A tyrosine on a strand of the target, with other tyrosines as neighbors, sets the character of this site: flat rings to pack against, tipped with hydroxyls that can hydrogen bond. Nearby run loops rich in serine. The target is a cyclophilin-like domain-containing protein from Ructibacterium gallinarum, and the binder is a nanobody, numbered sequentially along its chain.

Target: MKETNDSDNIVKITVNGHTFTAVLYDNDTAKAFKAMLPMTITMNELNRNEKYYYFDSSFPTDSTRPGTMKEGDLMLYGSSCLVLFYETFQSSYNYTKIGYIDDTAGLKNALGSGNVTVTYE

Starting nanobody: QVQLQESGGGLVQPGGSLRLSCAASGSVSSIFETGWYRQAPGKQREQVATINKAGSTNYADSVKGRFTISRDNAKNTVYLQMNSLKPEDTAVYYCNAISVDGDIGFQESWGQGTQVTVSS

The two are predicted to dock like this:
């Protein structure tokens, strides 16, 4: 059961009845994230830019400074904080890459302005 | 805001031990990860150890088995116990805290640094 293909790196994100497809990067962090799925979590609103969620466990990290965060980016802040961005903006913070949503149409509206329940599977 | 104050650095012989302390003040309830970093002359700053809010830890390979990060929540203080010190551990050690505040966003706070020198 050790085959590389596109479905192994795909995560379905469901929020408020809408579905989005995220593509995972090929790294240890993304693998650890995928191993926790499926999961349904309530993500917290931050700055009208992003939703975040603290895990109790820590992930492998390889933090870099992207400079520009893009709508649909899925990142790890620190070693335990999952972040889903829904705006494109400049940031000075370091993140470890997990994945990205390729088609972000409707993502901001589906996520809404507050805390939100999101299923990753 | 979070303010960090390191202490406990100094001069020690190879094989010796030191315990660094990082006292946090201010918006301490917003901290979700605290860690120790170090920077030797002419080198980039590197992660040494981190501890998250749930108590999960990470260590750099170069310090595993020798260094232990721990936390005293009552004192808002994170410690780095450094045993079996080597000359290559000589560096300025910095405490770092990562926090989030709904009004301000993600924040990183750094201490001033404390010198650790391991010399025979």
């Amino acid at each position: 059961m050790k085959e590389t293909n596109d479905s192994d790196n795909i995560v379905k994100i469901t929020v408020n009845g809408h579905t989005f497809t995220a593509v995972l990067y090929d790294n240890d962090t993304a693998k650890a994230f995928k191993a926790m799925l499926p999961m349904t979590i309530t993500m917290n609103e931050l700055n009208r830019n992003e939703k975040y969620y603290y895990f109790d466990s820590s992930f492998p990290t390889d933090s870099t400074r992207p400079g520009t965060m893009k709508e649909g980016d899925l990142m790890l802040y620190g070693s335990s904080c999952l972040v889903l961005f829904y705006e494109t903006f400049q940031s000075s913070y370091n993140y470890t890459k997990i994945g990205y949503i390729d088609d972000t149409a409707g993502l901001k509206n589906a996520l809404g302005s507050g805390n939100v329940t999101v299923t990753y599977e | 805001q979070v303010q960090l104050q390191e202490s406990g650095g100094g001069l020690v012989q190879p094989g010796g031990s030191l315990r660094l302390s990082c006292a946090a003040s201010g918006s301490v309830s917003s901290i979700f990860e605290t860690g120790w970093y170090r920077q030797a002359p002419g080198k980039q700053r590197e992660q040494v150890a981190t501890i998250n809010k749930a108590g999960s830890t990470n260590y750099a390979d170069s310090v595993k088995g020798r260094f232990t990060i721990s936390r005293d929540n009552a004192k808002n203080t994170v410690y780095l116990q450094m045993n079996s010190l080597k000359p290559e551990d000589t560096a300025v050690y910095y405490c770092n805290a990562i926090s989030v505040d709904g009004d301000i966003g993600f924040q990183e706070s750094w201490g001033q640094g404390t010198q650790v020198t391991v010399s025979s």

Every structure here is computed, and every statement about binding is a prediction drawn from it rather than a measurement. At the start, the binder's CDR3 lies against that tyrosine, Y77, and its neighbors, while CDR1 and CDR2 reach the loops. Each design modifies the incumbent, the best design so far, and is compared with it.

We begin in CDR1 with F32->K, and the modelled interaction gets stronger. The phenylalanine packs on the target's Y54, Y77 and C81; lysine keeps only Y54, while the binder's framework Q47 gains a hydrogen bond to target T61. Perhaps shedding the ring lets the nanobody settle differently. K32 is carried forward.

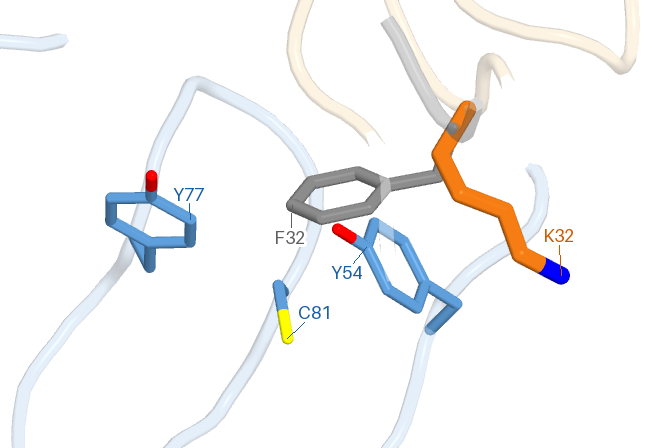
F32->K beside target Y54, Y77 and C81, with the old side chain gray, the new one orange and target residues blue. Dashes in these pictures mark polar contacts in a single prediction; the discussion ignores those that don't recur across predictions.

In CDR3, I98->V/F106->Y is a poorer predicted binder. Valine still packs on target Y77. The new tyrosine hydrogen bonds to the target's E50 and Y95, but gives up Y52, Y54, C81, V83 and a backbone bond to Y93. Binder V100 picks up some of that packing. With both replacements made together, neither can be blamed alone.

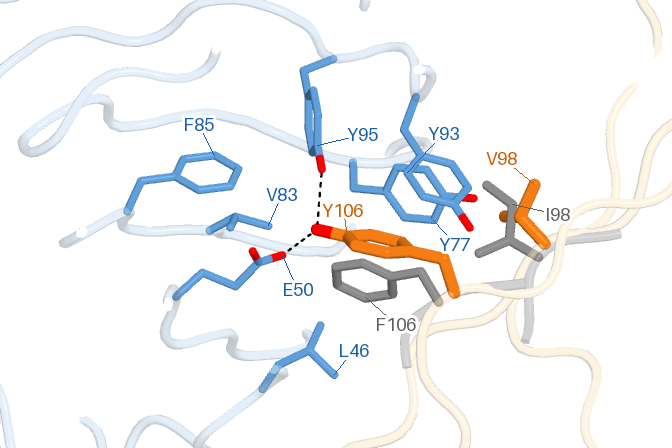
I98->V/F106->Y near target L46, E50, Y77, Y93 and Y95.

E108->M, also in CDR3, makes the modelled interaction much weaker. Glutamate hydrogen bonds to target Y77 and packs on both Y77 and Y93. Methionine only packs on Y77, so a carboxylate that accepts a tyrosine's hydroxyl seems to matter here.

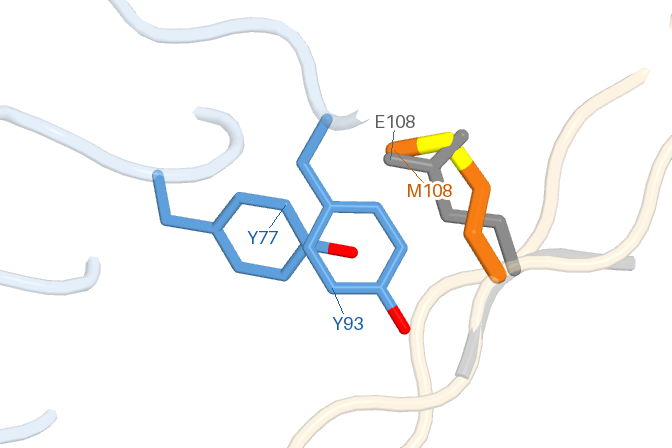
E108->M beside target Y77 and Y93.

With G105->F/F106->L, we get a far poorer predicted binder. Binder position 105 only grazes the target's L46 and N47, with or without a ring. Leucine retains target L46, Y77 and the backbone bond to Y93, but covers much less than phenylalanine, and binder V100 leaves target Y52. Lost packing is a plausible cause, as is lost glycine flexibility.

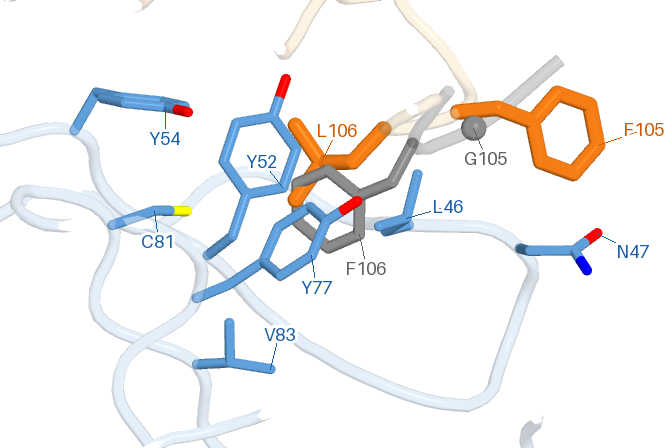
G105->F/F106->L among target L46, N47, Y52, Y54 and Y77.

Turning to CDR2, T50->Q/T57->I weakens the modelled interaction. The hydrogen bond from binder T50 to target S79 disappears, while position 57 remains marginal. The binder's Q47 and N52 also lose bonds to target T61 and S58, respectively, although its E33 gains one to the backbone of target S80. The longer glutamine may fit this polar network badly.

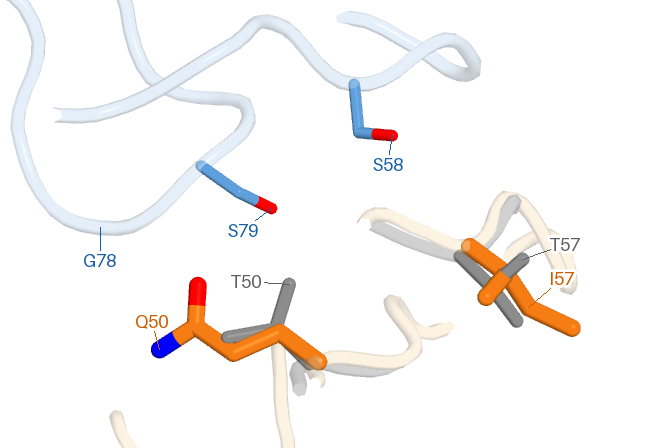
T50->Q/T57->I near target S58, G78 and S79.

E33->S/N58->F gives a much poorer predicted binder, with no reliable pose. In the incumbent, CDR1's E33 packs on the target's G78 and S79 and hydrogen bonds to the latter, while CDR2's N58 bonds to the backbone of target F59. Serine probably falls short, and phenylalanine has no polar group to offer; either could be responsible.

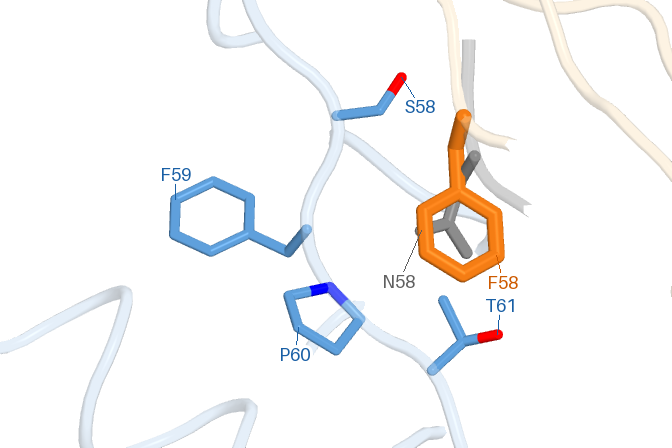
N58->F beside target S58, F59, P60 and T61.

The modelled interaction is far weaker with S56->Q/V100->H. Histidine adds a hydrogen bond to target Y52 and packing on Y54. Glutamine, however, merely rests on target S58, where serine forms hydrogen bonds, and the binder's N52 and A54 lose hold of target D56. The disturbance to CDR2 appears to outweigh any gain in CDR3.

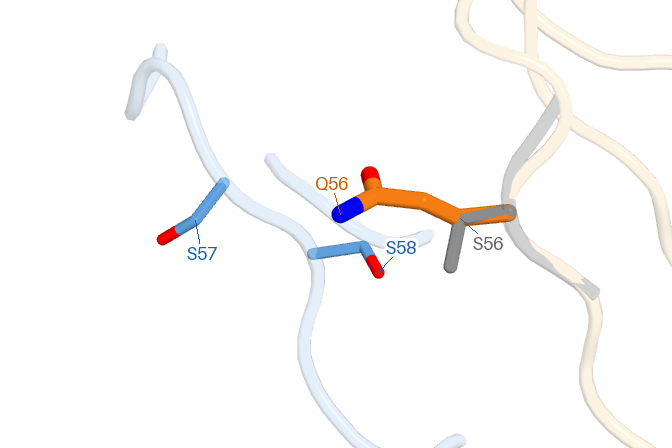
S56->Q near target S57 and S58, with the old binder laid onto the new pose.

Next comes T50->A/F106->V, a far poorer predicted binder that the model cannot place with confidence. Alanine lacks the hydroxyl that bonds to target S79, and valine is presumably too small to span the target surface from L46 to Y93.

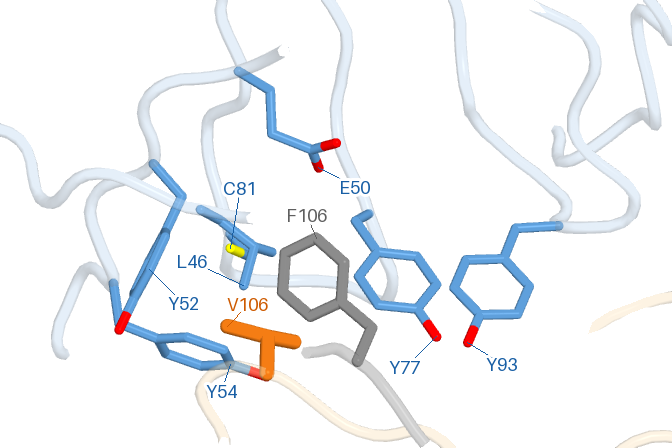
F106->V among target L46, Y52, Y54, Y77 and Y93.

E108->F greatly weakens the modelled interaction, leaving no dependable pose. A ring might seem a natural partner for the target's Y77 and Y93, but like methionine it cannot reproduce glutamate's hydrogen bond.

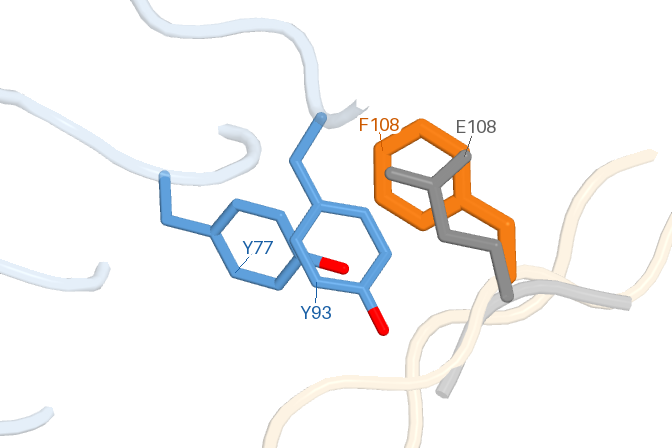
E108->F beside target Y77 and Y93.

I98->M yields a better predicted binder. Methionine keeps isoleucine's packing on target Y77 and extends to G78. Its longer, unbranched chain may follow this surface more closely. The incumbent now carries K32 and M98.

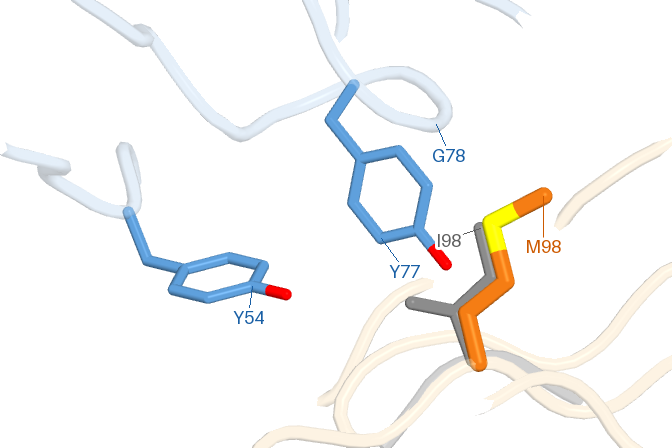
I98->M near target Y54, Y77 and G78.

With V100->L, the modelled interaction gets weaker. Leucine retains valine's packing on the target's L46 and Y52 and adds Y54, so the contacts do not explain the loss. Touching more residues need not mean fitting better.

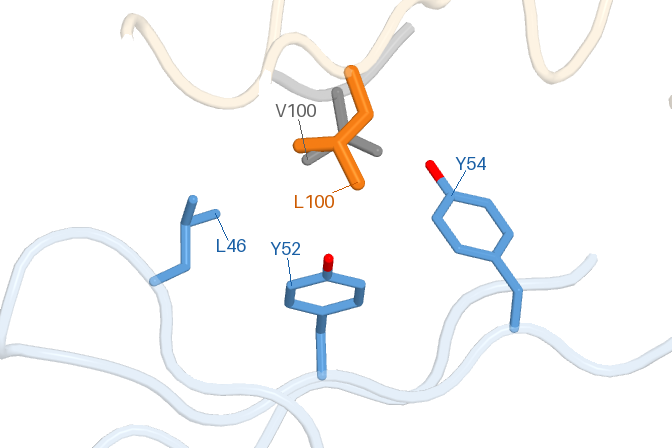
V100->L beside target L46, Y52 and Y54.

T57->K/V100->L is a poorer predicted binder too. Lysine, like threonine, only brushes target S58, and leucine here meets the same target residues as valine. The leucine may account for the result, since it loses on its own.

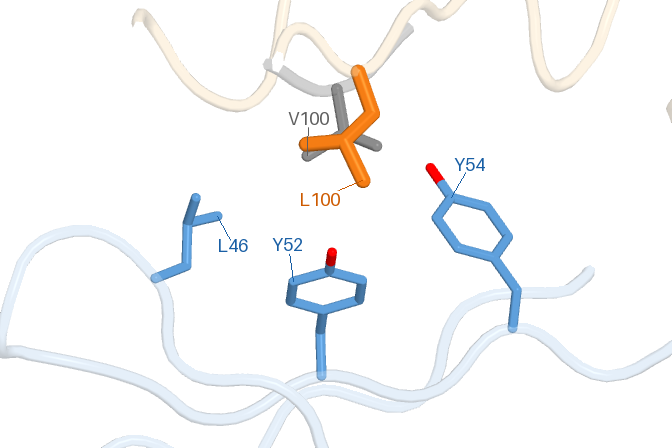
V100->L, in the design with T57->K, beside target L46, Y52 and Y54.

V28->I/F106->Y makes the modelled interaction stronger. Binder position 28, in CDR1, has no lasting contact before or after. Y106 again trades part of phenylalanine's packing for hydrogen bonds to the target's E50 and Y95. Binder V100 gains packing on target Y77 and a backbone bond to Y54, binder S56 adds a backbone bond to target S58, and M98 leaves target G78.

The tyrosine is the likelier contributor, though it is never tested alone. It loses earlier alongside V98, so its value may depend on the residue at 98. Both I28 and Y106 join the incumbent.

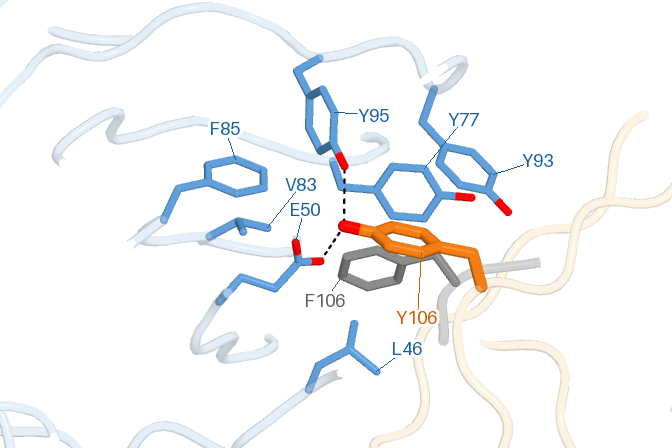
F106->Y among target L46, E50, Y77, Y93 and Y95.

G105->R is a much poorer predicted binder, without a trustworthy pose. Glycine scarcely meets target L46, so lost contacts explain little. CDR3 may need glycine's backbone freedom, or lack room for a large side chain, which would also fit the earlier phenylalanine.

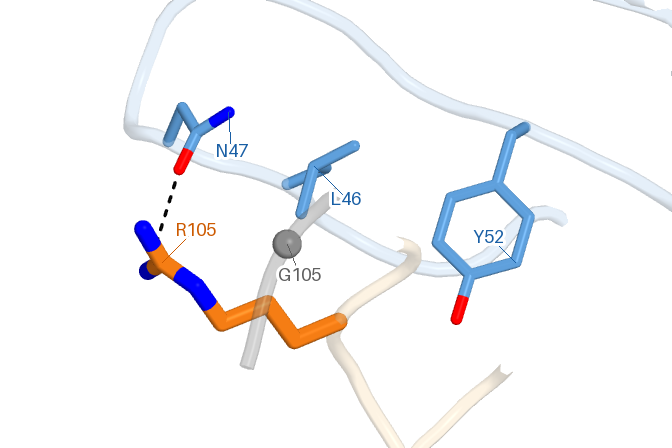
G105->R near target L46, N47 and Y52.

Tried on this incumbent, E108->M again leaves the modelled interaction far weaker, now with no settled pose. The intervening replacements evidently do not make up for glutamate's bond to target Y77.

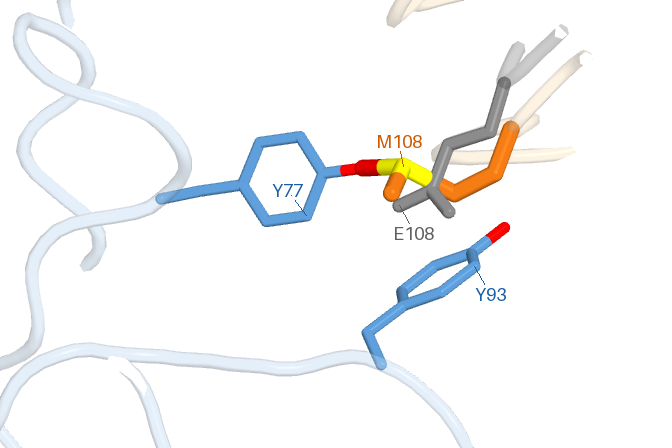
E108->M beside target Y77 and Y93.

For A54->K/Y106->P, the result is a far poorer predicted binder whose placement is uncertain. Proline removes the ring and the hydroxyl that bonds to the target's E50 and Y95, and it constrains the backbone. Lysine could in principle pair with target D56, where alanine packs, but this design cannot show its separate effect.

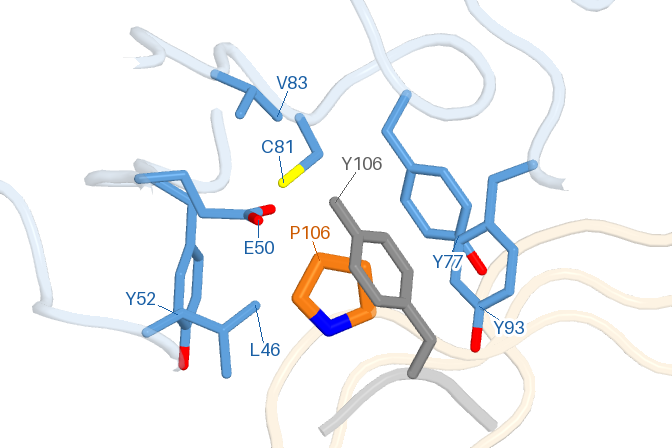
Y106->P among target L46, E50, Y77 and Y93.

N52->Y/Y106->F sharply weakens the modelled interaction, and no convincing pose emerges. Phenylalanine forfeits the hydroxyl's bonds, but it serves earlier incumbents. Suspicion therefore falls mainly on binder position 52, where a bulky ring replaces an asparagine bonded to the target's S58, S80 and D56 backbone.

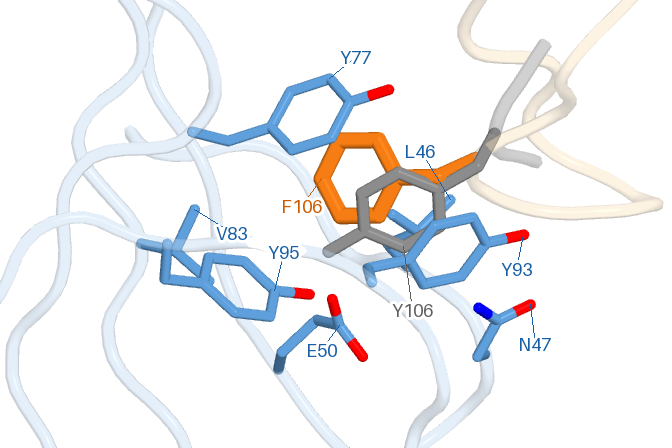
Y106->F among target L46, E50, Y77, Y93 and Y95.

The best design overall is V28->I/F32->K/I98->M/F106->Y. It has a confidently modelled interface and is a far better predicted binder than the start.

Final nanobody: QVQLQESGGGLVQPGGSLRLSCAASGSISSIKETGWYRQAPGKQREQVATINKAGSTNYADSVKGRFTISRDNAKNTVYLQMNSLKPEDTAVYYCNAMSVDGDIGYQESWGQGTQVTVSS

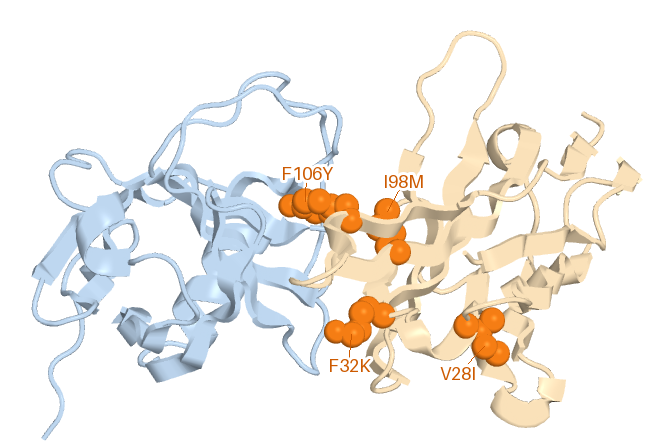
The final complex, with the target pale blue, the binder pale orange and side chains that differ from the start as orange spheres.

What does this target want? Against its tyrosines, the predictions favor glutamate at binder position 108 to hydrogen bond with target Y77, methionine at 98 to pack on that ring, and valine rather than leucine at 100. Binder position 106 appears to need an aromatic ring, with tyrosine reaching the target's E50 and Y95 in the best design. Lysine is preferred to phenylalanine at 32.

Against the target's loops, the predictions favor keeping the binder's polar E33, T50, N52, S56 and N58, although these are only tested in paired replacements. They argue against hydrophobic residues at 108, bulk at G105, a nonaromatic residue at 106, and larger side chains that disturb CDR2's hydrogen bonds.